Antibody edits against serine acetyltransferase

The target is serine acetyltransferase from Vibrionaceae, possibly a single domain of it.

Target sequence: MLLLIRLVTYCIRRILGINSQISYQCAIGRRVRLPHRGDGVIISKYASIGNGVTIFQQVTIGINESKDEKNKKIIIGDGCYISSGAKIISCRLGDNVKVAPNRVVYKDANDNETLL

Starting antibody Fv: VH: QVQLVESGGGVVRPGRSLRLSCAASGFFLMFYSMNWVRQAPGKGLEWVAYIDNVYGEKYYRDSVKGRFTISRDDSKNTLYLQMNSLRTEDTAVYYCARTETQYHKSLGPYGYMDVWGLGTTVTVSS VL: DIVMTQSPLSLSVTPGEPASISCRSSQSLVDDYGNSMLDWYLQKPGHSPQLLIYLASKRFSGVPDRFSGSGSGTEYTLKISRVEAEDVGVYYCMQDYEMPYTFGQGTKLEIK

Modelled complex:
């Protein structure tokens, strides 16, 4: 009975390919897009995600463990485009920032910047 | 020095095929949705096709649907238009054009074209 | 398809004088957020089109402030407060409310 429910749940997750870890405690704006069903996306509870943000597969929005609690925050402005494999670590991105694939971002970025 | 340069135009007979290329420089194509727009000799502008940069969705004007295929290779910073079964009414200068992808409080993509290519001429005649 | 109708189709203006071009759509171009999805382009002789105005009224970067756009719903206007020789060419409105995107017929501006 419980084993059957666990087996069915496991099979459903495997069939659907659910591999994301998005904290229920993070703030997520409206119209956020997760191409490829958010496959491999990890979003920390310290994150605040703006409206209209696009987050490709294998993106990590995470913390710098060496920072104190106030400086661990990740703030993603409205309309940001975060390409596959990018890592956004304890920083603030302004509105409409474009992040290249696999880029590791540790520093704040102004509105409309392209991070290559 | 943001630039788009088309190539692959030429003179062909009806029913033949051509492949247009649009090379982007000064910016990364992957961050933008892209369009093809054409202009017949002495006529106005006509939108042909669109490809987005989020879901890879493609849209066509009815008169080219099934004959033309828009595609992109972001690793080569290049947009393509494969034109099959060409007709005389396809004769035009073809421009590629970049759509600004900035968020504007709307759910849909904005289609205004902020950077245009130089154009390449396609002539389809018997 | 949304039909875009421009008037006049040809315009001859004395330098320094104002010019006005209208564009009418077969249906409203206003989206759910109140944005007017209408753009203006200029094609100078021998050149590719260039963006002038987007969202009916917003001037694109580098466009002189003598160009202004207005209107909503189905009626839109491009105004040039003081025409200069470099303003010659064909002006097009385009709707980007829905696909297929459609242009007006164009308005040819000439200097008298």
């Amino acid at each position: 009975m419980l084993l059957l429910i666990r087996l069915v749940t496991y099979c459903i997750r495997r069939i659907l390919g659910i591999n994301s870890q998005i904290s229920y405690q993070c703030a997520i704006g409206r119209r956020v897009r997760l191409p490829h069903r958010g496959d491999g996306v990890i979003i920390s509870k310290y994150a605040s995600i703006g409206n209209g943000v696009t987050i490709f597969q294998q993106v990590t929005i995470g913390i710098n463990e060496s920072k104190d609690e106030k400086n661990k925050k990740i703030i993603i402005g409205d309309g940001c485009y975060i390409s596959s494999g990018a890592k956004i670590i304890s920083c603030r991105l302004g509105d409409n920032v474009k992040v290249a694939p696999n880029r590791v971002v540790y520093k704040d970025a102004n509105d409309n910047e392209t991070l290559l | 020095q943001v630039q788009l340069v088309e190539s692959g135009g030429g003179v062909v007979r009806p029913g033949r095929s051509l492949r247009l290329s649009c090379a982007a420089s000064g910016f990364f194509l992957m961050f933008y949705s892209m369009n093809w727009v054409r202009q017949a000799p002495g006529k106005g502008l006509e939108w042909v096709a669109y490809i987005d940069n989020v879901y890879g969705e493609k849209y066509y004007r009815d008169s080219v649907k099934g004959r033309f295929t828009i595609s992109r290779d972001d690793s080569k910073n290049t947009l393509y238009l494969q034109m099959n079964s060409l007709r005389t009414e396809d004769t035009a200068v073809y421009y590629c054009a970049r759509t600004e992808t900035q968020y504007h409080k709307s759910l849909g993509p904005y289609g205004y074209m902020d950077v245009w290519g130089l154009g390449t001429t396609v002539t389809v005649s018997s | 398809d949304i039909v875009m109708t421009q008037s006049p189709l040809s315009l001859s203006v004395t330098p320094g004088e104002p010019a006005s071009i209208s564009c009418r759509s077969s249906q409203s171009l206003v989206d759910d957020y109140g944005n007017s999805m209408l753009d203006w382009y200029l094609q100078k002789p021998g050149h590719s089109p260039q963006l002038l105005i987007y969202l009916a009224s917003k001037r694109f970067s580098g466009v002189p402030d003598r160009f202004s756009g207005s209107g909503s719903g189905t009626e839109y206007t491009l105004k040039i407060s003081r025409v200069e020789a470099e303003d010659v060419g064909v002006y097009y409105c385009m709707q980007d409310y829905e696909m297929p995107y459609t242009f007006g017929q164009g308005t040819k501006l000439e200097i008298k």

The site lies in the target's loops. It includes the basic R31, R33 and K98, the acidic D78 and D95, the polar N96 and N112, and largely nonpolar residues such as P35, Y81, V99, A100 and L116. Antibody residues are marked heavy or light and numbered sequentially along each chain. All structures and changes in binding here are computed rather than measured. Each round edits the parent, the best design so far.

In round 1, heavy Y32 in CDR-H1 rests against target K98, and light Y33 in CDR-L1 hydrogen-bonds to target R31. Do heavy Y32->W and light Y33->W weaken the interaction? Yes, they are predicted to weaken it, and the starting design remains the parent. The variant cannot be placed reliably, so its contacts are unknown. Tryptophan is bulkier and lacks tyrosine's hydroxyl, which could matter at either position.

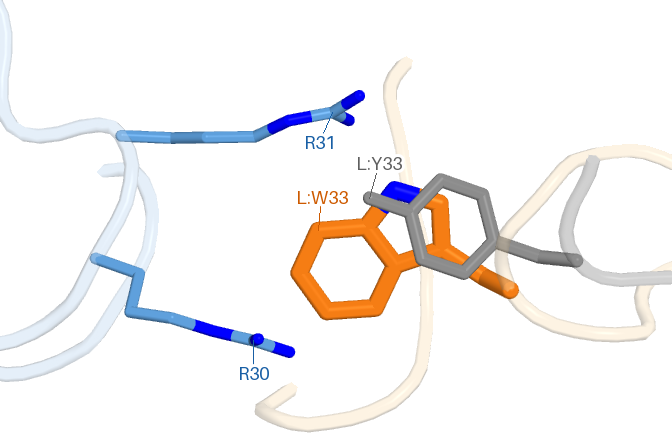
Light Y33->W near target R30 and R31, with the old side chain gray, the new one orange and target residues blue. Only one of the repeated predictions is pictured each time, with dashes for its possible hydrogen bonds; the description keeps to bonds found in a majority of the models.

In round 2, heavy M30 in CDR-H1 touches target P101 and makes a backbone hydrogen bond to Y81, while heavy Y55 in CDR-H2 lies against target R33 and P35. Is heavy M30->S with heavy Y55->D an improvement or a regression? A predicted improvement, and both edits carry forward. The serine keeps the backbone bond without touching P101, and the aspartate forms a salt bridge with R33. Heavy F28 also gains contact with target A100, and heavy V54 with target P35. The charge pair may help, or smaller side chains may let the loops settle closer.

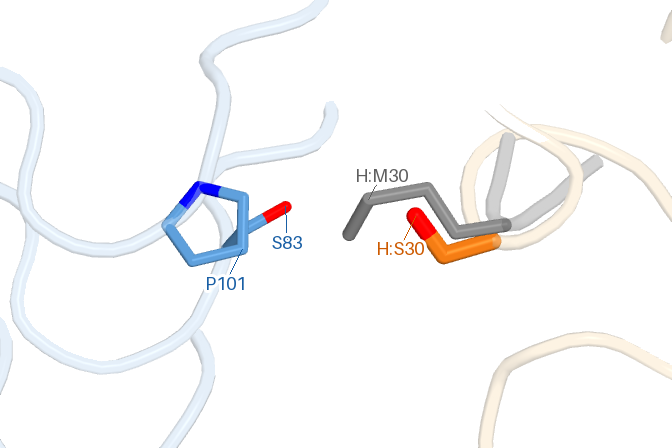
Heavy M30->S near target S83 and P101.

In round 3, heavy F31 in CDR-H1 nestles among target Y81, K98, V99, A100 and T114, and heavy V54 in CDR-H2 meets target R33, P35 and T54. Do heavy F31->W and V54->E make a better, worse or equivalent binder? A far worse binder by prediction, so the parent stays. No dependable bound structure emerges. Tryptophan may overfill the phenylalanine's space, or glutamate may be too long and polar for the valine's.

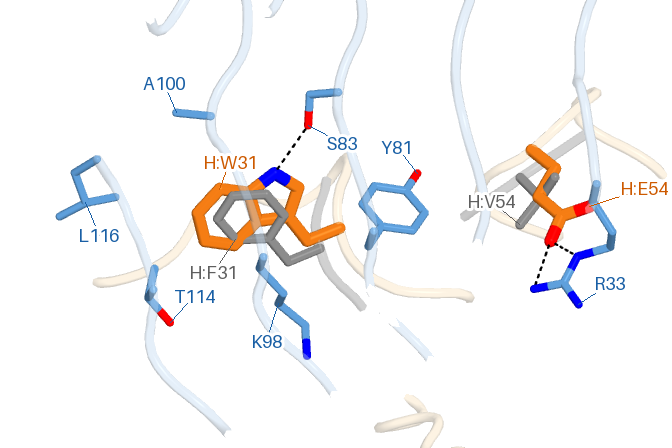
Heavy F31->W and V54->E with target R33, Y81, K98, A100 and T114.

In round 4, heavy D55 pairs with target R33, while light M37 in CDR-L1 has no lasting target contact. Do heavy D55->E and light M37->F weaken the interaction? Yes, predicted binding falls sharply, and neither is kept. The glutamate touches target P35 but makes no salt bridge, and light F37 still has no stable contact. Elsewhere, heavy Q102 loses a hydrogen bond to target N96. An extra methylene may misplace the charge, though the light edit could also disturb the loops indirectly.

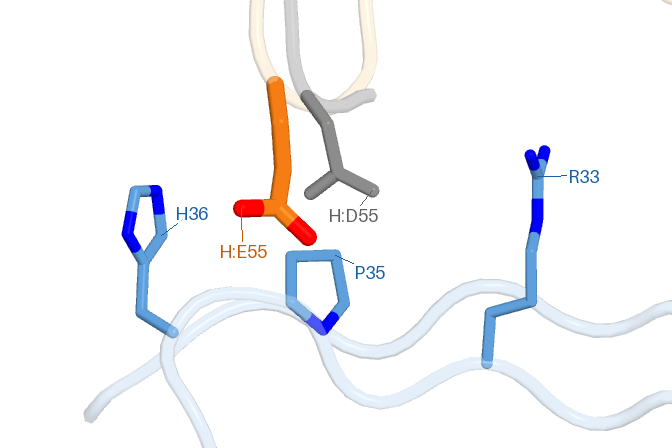
Heavy D55->E near target R33, P35 and H36.

Round 5 turns to CDR-H3. Heavy Q102 touches and hydrogen-bonds to target N96, and heavy Y103 lies against target N51, G52 and D78, with a backbone hydrogen bond to N96. Is heavy Q102->K with heavy Y103->E an improvement or a regression? A computed improvement, and this becomes the parent. The lysine rests on N96 and hydrogen-bonds to target N112. The glutamate retains N51, D78 and the backbone bond while adding a salt bridge to target R31. Either new polar link could account for the gain.

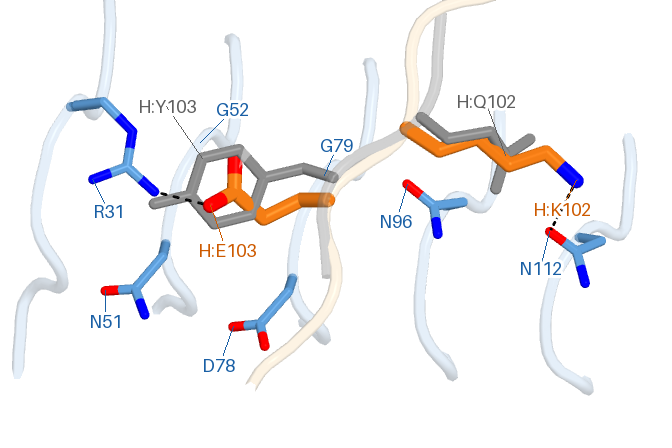
Heavy Q102->K and Y103->E with target R31, N51, D78, N96 and N112.

In round 6, heavy F28 in CDR-H1 leans on target L116, and light N35 in CDR-L1 makes no consistent target contact. Do heavy F28->E and light N35->S give a better, worse or equivalent binder? An equivalent one in the prediction, so the parent stands. The glutamate only grazes L116, and the serine finds no steady partner. An aromatic ring appears dispensable at heavy position 28.

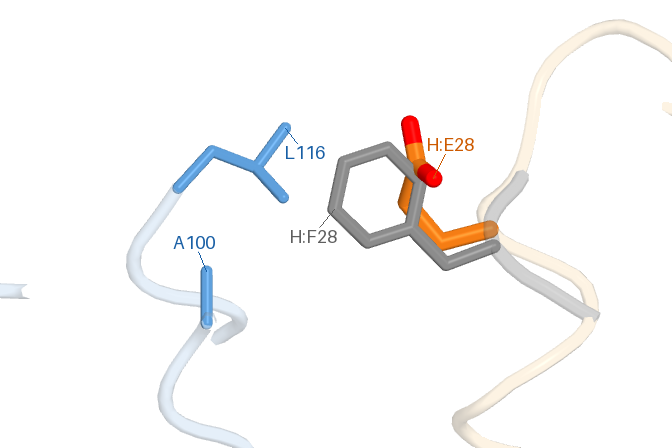
Heavy F28->E near target A100 and L116.

In round 7, the parent's heavy D55 now only brushes target P35, while heavy K102 contacts target N96 and hydrogen-bonds to N112. Do heavy D55->E and K102->Q weaken the interaction? Yes, the predicted loss is large, and both are dropped. The glutamate also just brushes P35, while the glutamine scarcely reaches N96 and lacks the N112 bond. Losing the lysine's contacts is a plausible cause, but heavy E55 also features in round 4's loss.

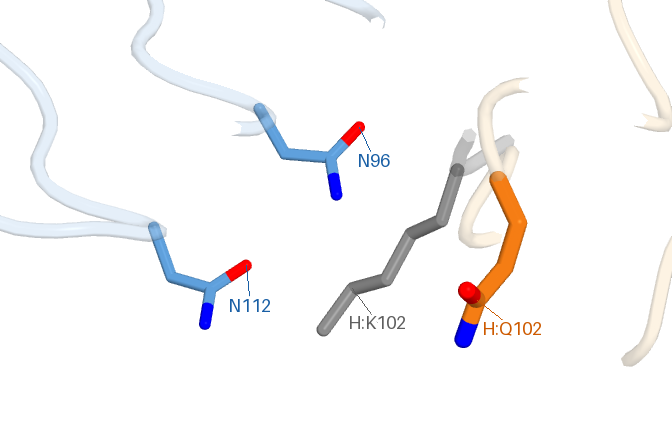
Heavy K102->Q near target N96 and N112.

In round 8, heavy F31 occupies its niche between target Y81, K98, V99, A100 and T114, and heavy G108 in CDR-H3 skims target R31. Is heavy F31->W with heavy G108->R an improvement or a regression? A large predicted regression, leaving the parent unchanged. The placement is too uncertain to show contacts. Tryptophan may again be too big, and arginine could bring positive charge near R31.

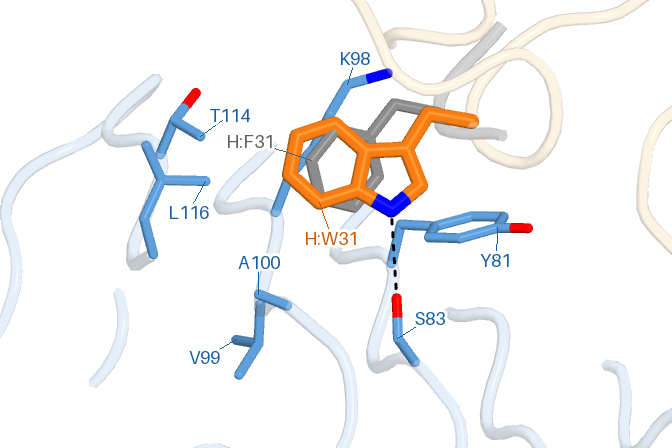
Heavy F31->W among target Y81, K98, V99, A100 and T114.

In round 9, heavy F31 has those same neighbours, and heavy N53 in CDR-H2 meets target Y81 through packing and a backbone hydrogen bond. Do heavy F31->Y and N53->I make a better, worse or equivalent binder? A much worse one, as computed, and it is set aside. There is no trustworthy structure to explain why. The added hydroxyl may not fit a snug site, or branched isoleucine may distort the loop beside Y81.

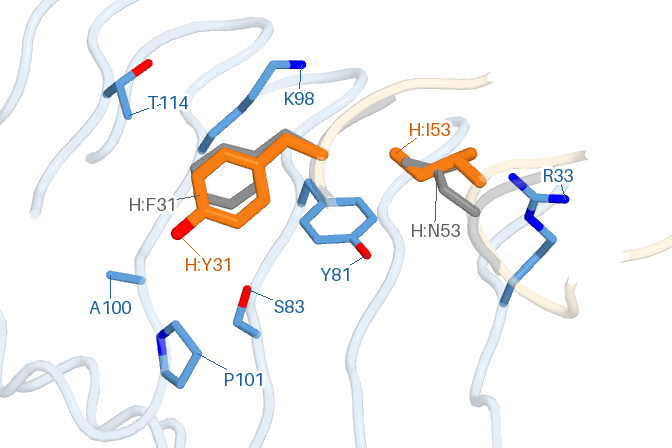
Heavy F31->Y and N53->I with target R33, Y81, K98, A100 and T114.

In round 10, both positions lie in CDR-H3, where heavy T101 grazes target N96 and heavy P109 rests on target R31. Do heavy T101->Y and P109->Y weaken the interaction? Yes, modelled binding weakens, so the parent remains. Heavy Y101 still only grazes N96, and heavy Y109 trades the R31 contact for a faint one with target R33. The rings add little contact, and removing proline may loosen the loop.

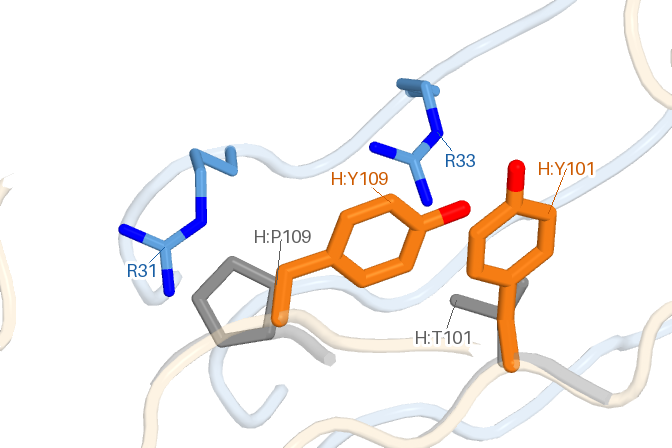
Heavy T101->Y and P109->Y with target R31 and R33.

In round 11, heavy F31 sits in its niche by target Y81 and K98, and heavy E103 has its salt bridge to target R31 and contacts with N51, D78 and N96. Is heavy F31->E with heavy E103->S an improvement or a regression? A steep regression in predicted binding, and neither edit survives. The variant has no reliable bound arrangement. Burying a charge in place of a ring is probably costly, and serine cannot make the salt bridge.

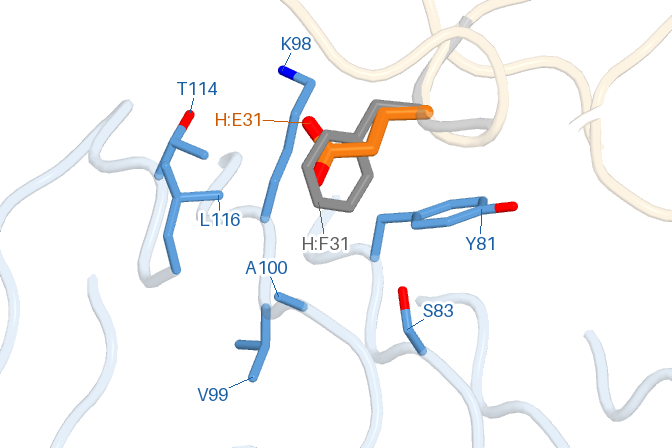
Heavy F31->E, with the variant laid onto the parent's pose, among target Y81, K98, V99, A100 and T114.

In round 12, heavy F28 contacts target L116, and heavy D55 hardly reaches target P35. Do heavy F28->L and D55->Y give a better, worse or equivalent binder? A better binder by prediction, and it becomes the parent. Leucine keeps the L116 contact, and the restored tyrosine lies against target R33 and P35. With the aspartate's salt bridge already absent, a ring probably offers more here. This suggests that round 2's gain may owe more to heavy S30, although no variant isolates it.

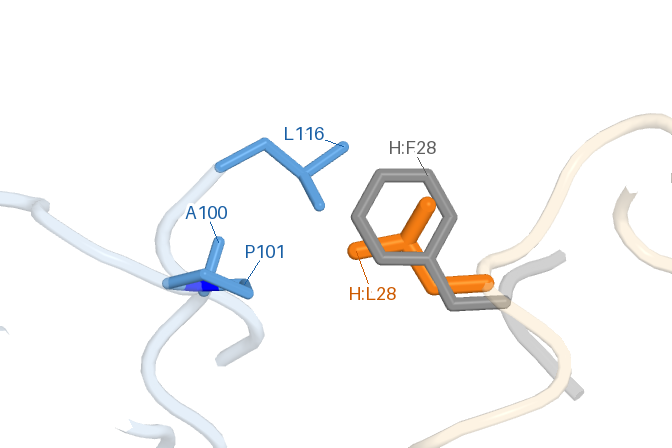
Heavy F28->L near target A100, P101 and L116.

In round 13, heavy S30 and N53 both make backbone hydrogen bonds to target Y81, and the asparagine also presses against it. Do heavy S30->V and N53->F weaken the interaction? Yes, they are predicted to weaken it greatly, and the parent holds. Both bonds and the packing persist, so the contacts do not explain the loss.

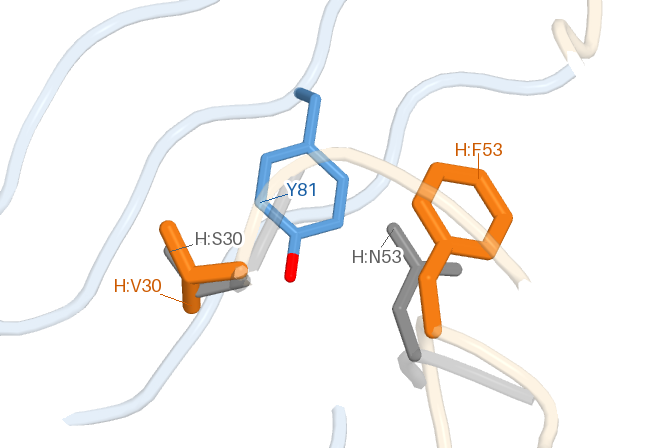
Heavy S30->V and N53->F beside target Y81.

In round 14, heavy E103 forms a salt bridge with target R31, touches N51, G52, D78 and G79, and has a backbone bond to N96. Light D31 in CDR-L1 has no regular target partner. Is heavy E103->Y with light D31->N an improvement or a regression? A predicted regression, so both are discarded. Tyrosine keeps the backbone bond and most of the packing but loses the salt bridge, while light N31 stays unengaged. The lost charge pair is the likeliest cause, in keeping with round 5, though the light edit may contribute.

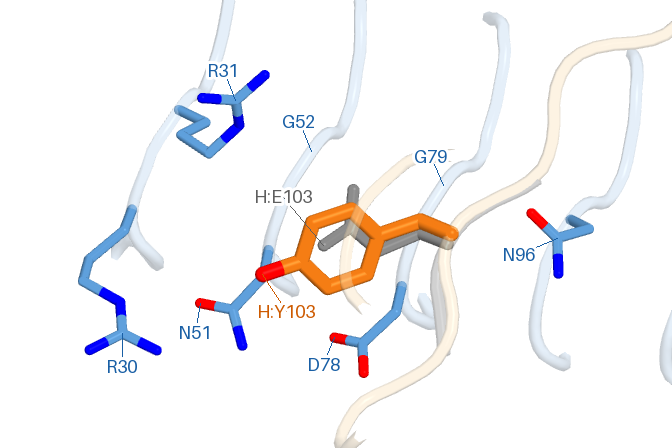
Heavy E103->Y with target R31, N51, G52, D78, G79 and N96.

In round 15, heavy F31 contacts target Y81, K98, V99, A100 and T114, and light Y33 hydrogen-bonds to target R31. Do heavy F31->L and light Y33->K make a better, worse or equivalent binder? A worse one, as modelled, and the parent is retained. Leucine keeps Y81 and K98 and adds a backbone hydrogen bond to K98, but loses the other neighbours. The lysine puts positive charge beside R31. An underfilled niche and charge repulsion could both play a part.

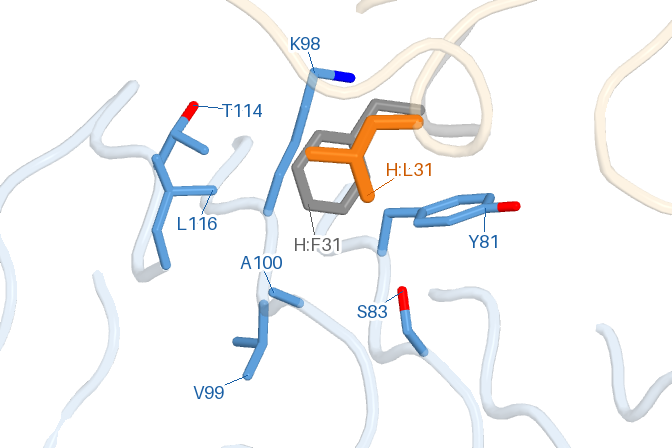
Heavy F31->L among target Y81, K98, V99, A100 and T114.

In round 16, heavy L28 touches target L116, and heavy V54 fits against target R33, P35 and T54. Do heavy L28->F and V54->F weaken the interaction? Yes, computed binding is weaker, and neither is adopted. Heavy F28 reaches target A100 as well as L116, while heavy F54 keeps R33 and T54 but exchanges P35 for target Y81. The larger rings may simply fit less comfortably than the aliphatic side chains.

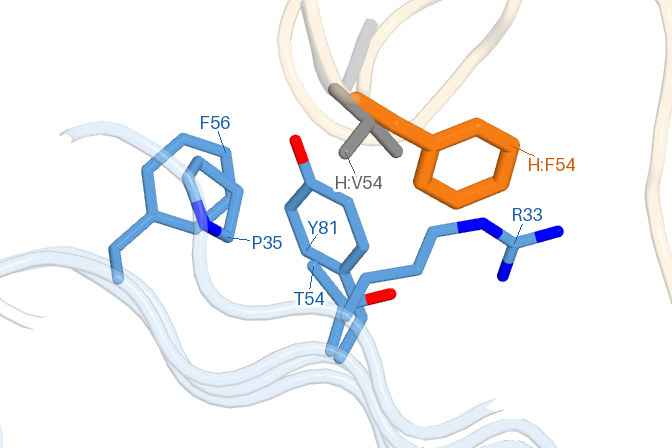
Heavy V54->F with target R33, P35, T54, F56 and Y81.

The best design overall comes from round 12 and carries heavy F28->L, M30->S, Q102->K and Y103->E, with heavy Y55 as at the start. It is predicted to bind far better than the starting design, and its interface is modelled with confidence.

Final sequence: VH: QVQLVESGGGVVRPGRSLRLSCAASGFLLSFYSMNWVRQAPGKGLEWVAYIDNVYGEKYYRDSVKGRFTISRDDSKNTLYLQMNSLRTEDTAVYYCARTETKEHKSLGPYGYMDVWGLGTTVTVSS VL: DIVMTQSPLSLSVTPGEPASISCRSSQSLVDDYGNSMLDWYLQKPGHSPQLLIYLASKRFSGVPDRFSGSGSGTEYTLKISRVEAEDVGVYYCMQDYEMPYTFGQGTKLEIK

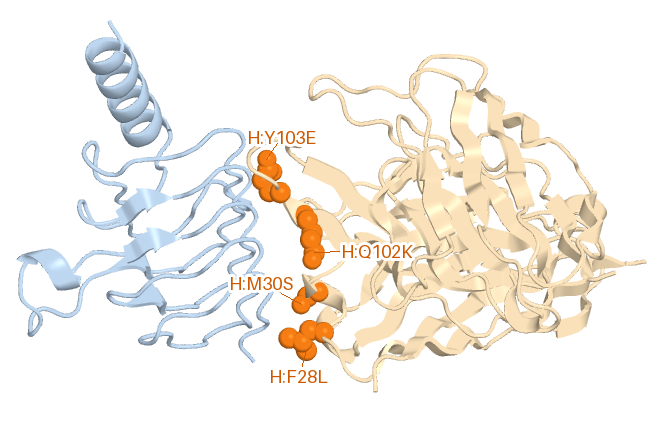
The whole final complex, with the target pale blue, the binder pale orange and side chains that differ from the start as orange spheres.

The predictions favor an interface carried mostly by the heavy chain, though paired edits make each preference an inference. At its centre, heavy F31 fills the niche formed by target Y81, K98, V99, A100 and T114, and every variant replacing it fares worse. Small polar residues, heavy S30 and N53, suit the positions that make backbone bonds to target Y81. Compact heavy V54 and aromatic heavy Y55 cover target R33 and P35, and leucine suffices at heavy position 28 against target L116.

Around this core, the predictions favor matched charges and hydrogen bonds: heavy E103 and light Y33 with target R31, and heavy K102 with target N112. In the final model, the unedited heavy E100 also pairs with target K98, against which heavy Y32 rests, and heavy K105 pairs with target D78 and D95. The predictions argue against positive charge near target R31, glutamate at heavy position 55, greasy side chains at heavy position 53, and bulkier rings where a smaller residue already fits.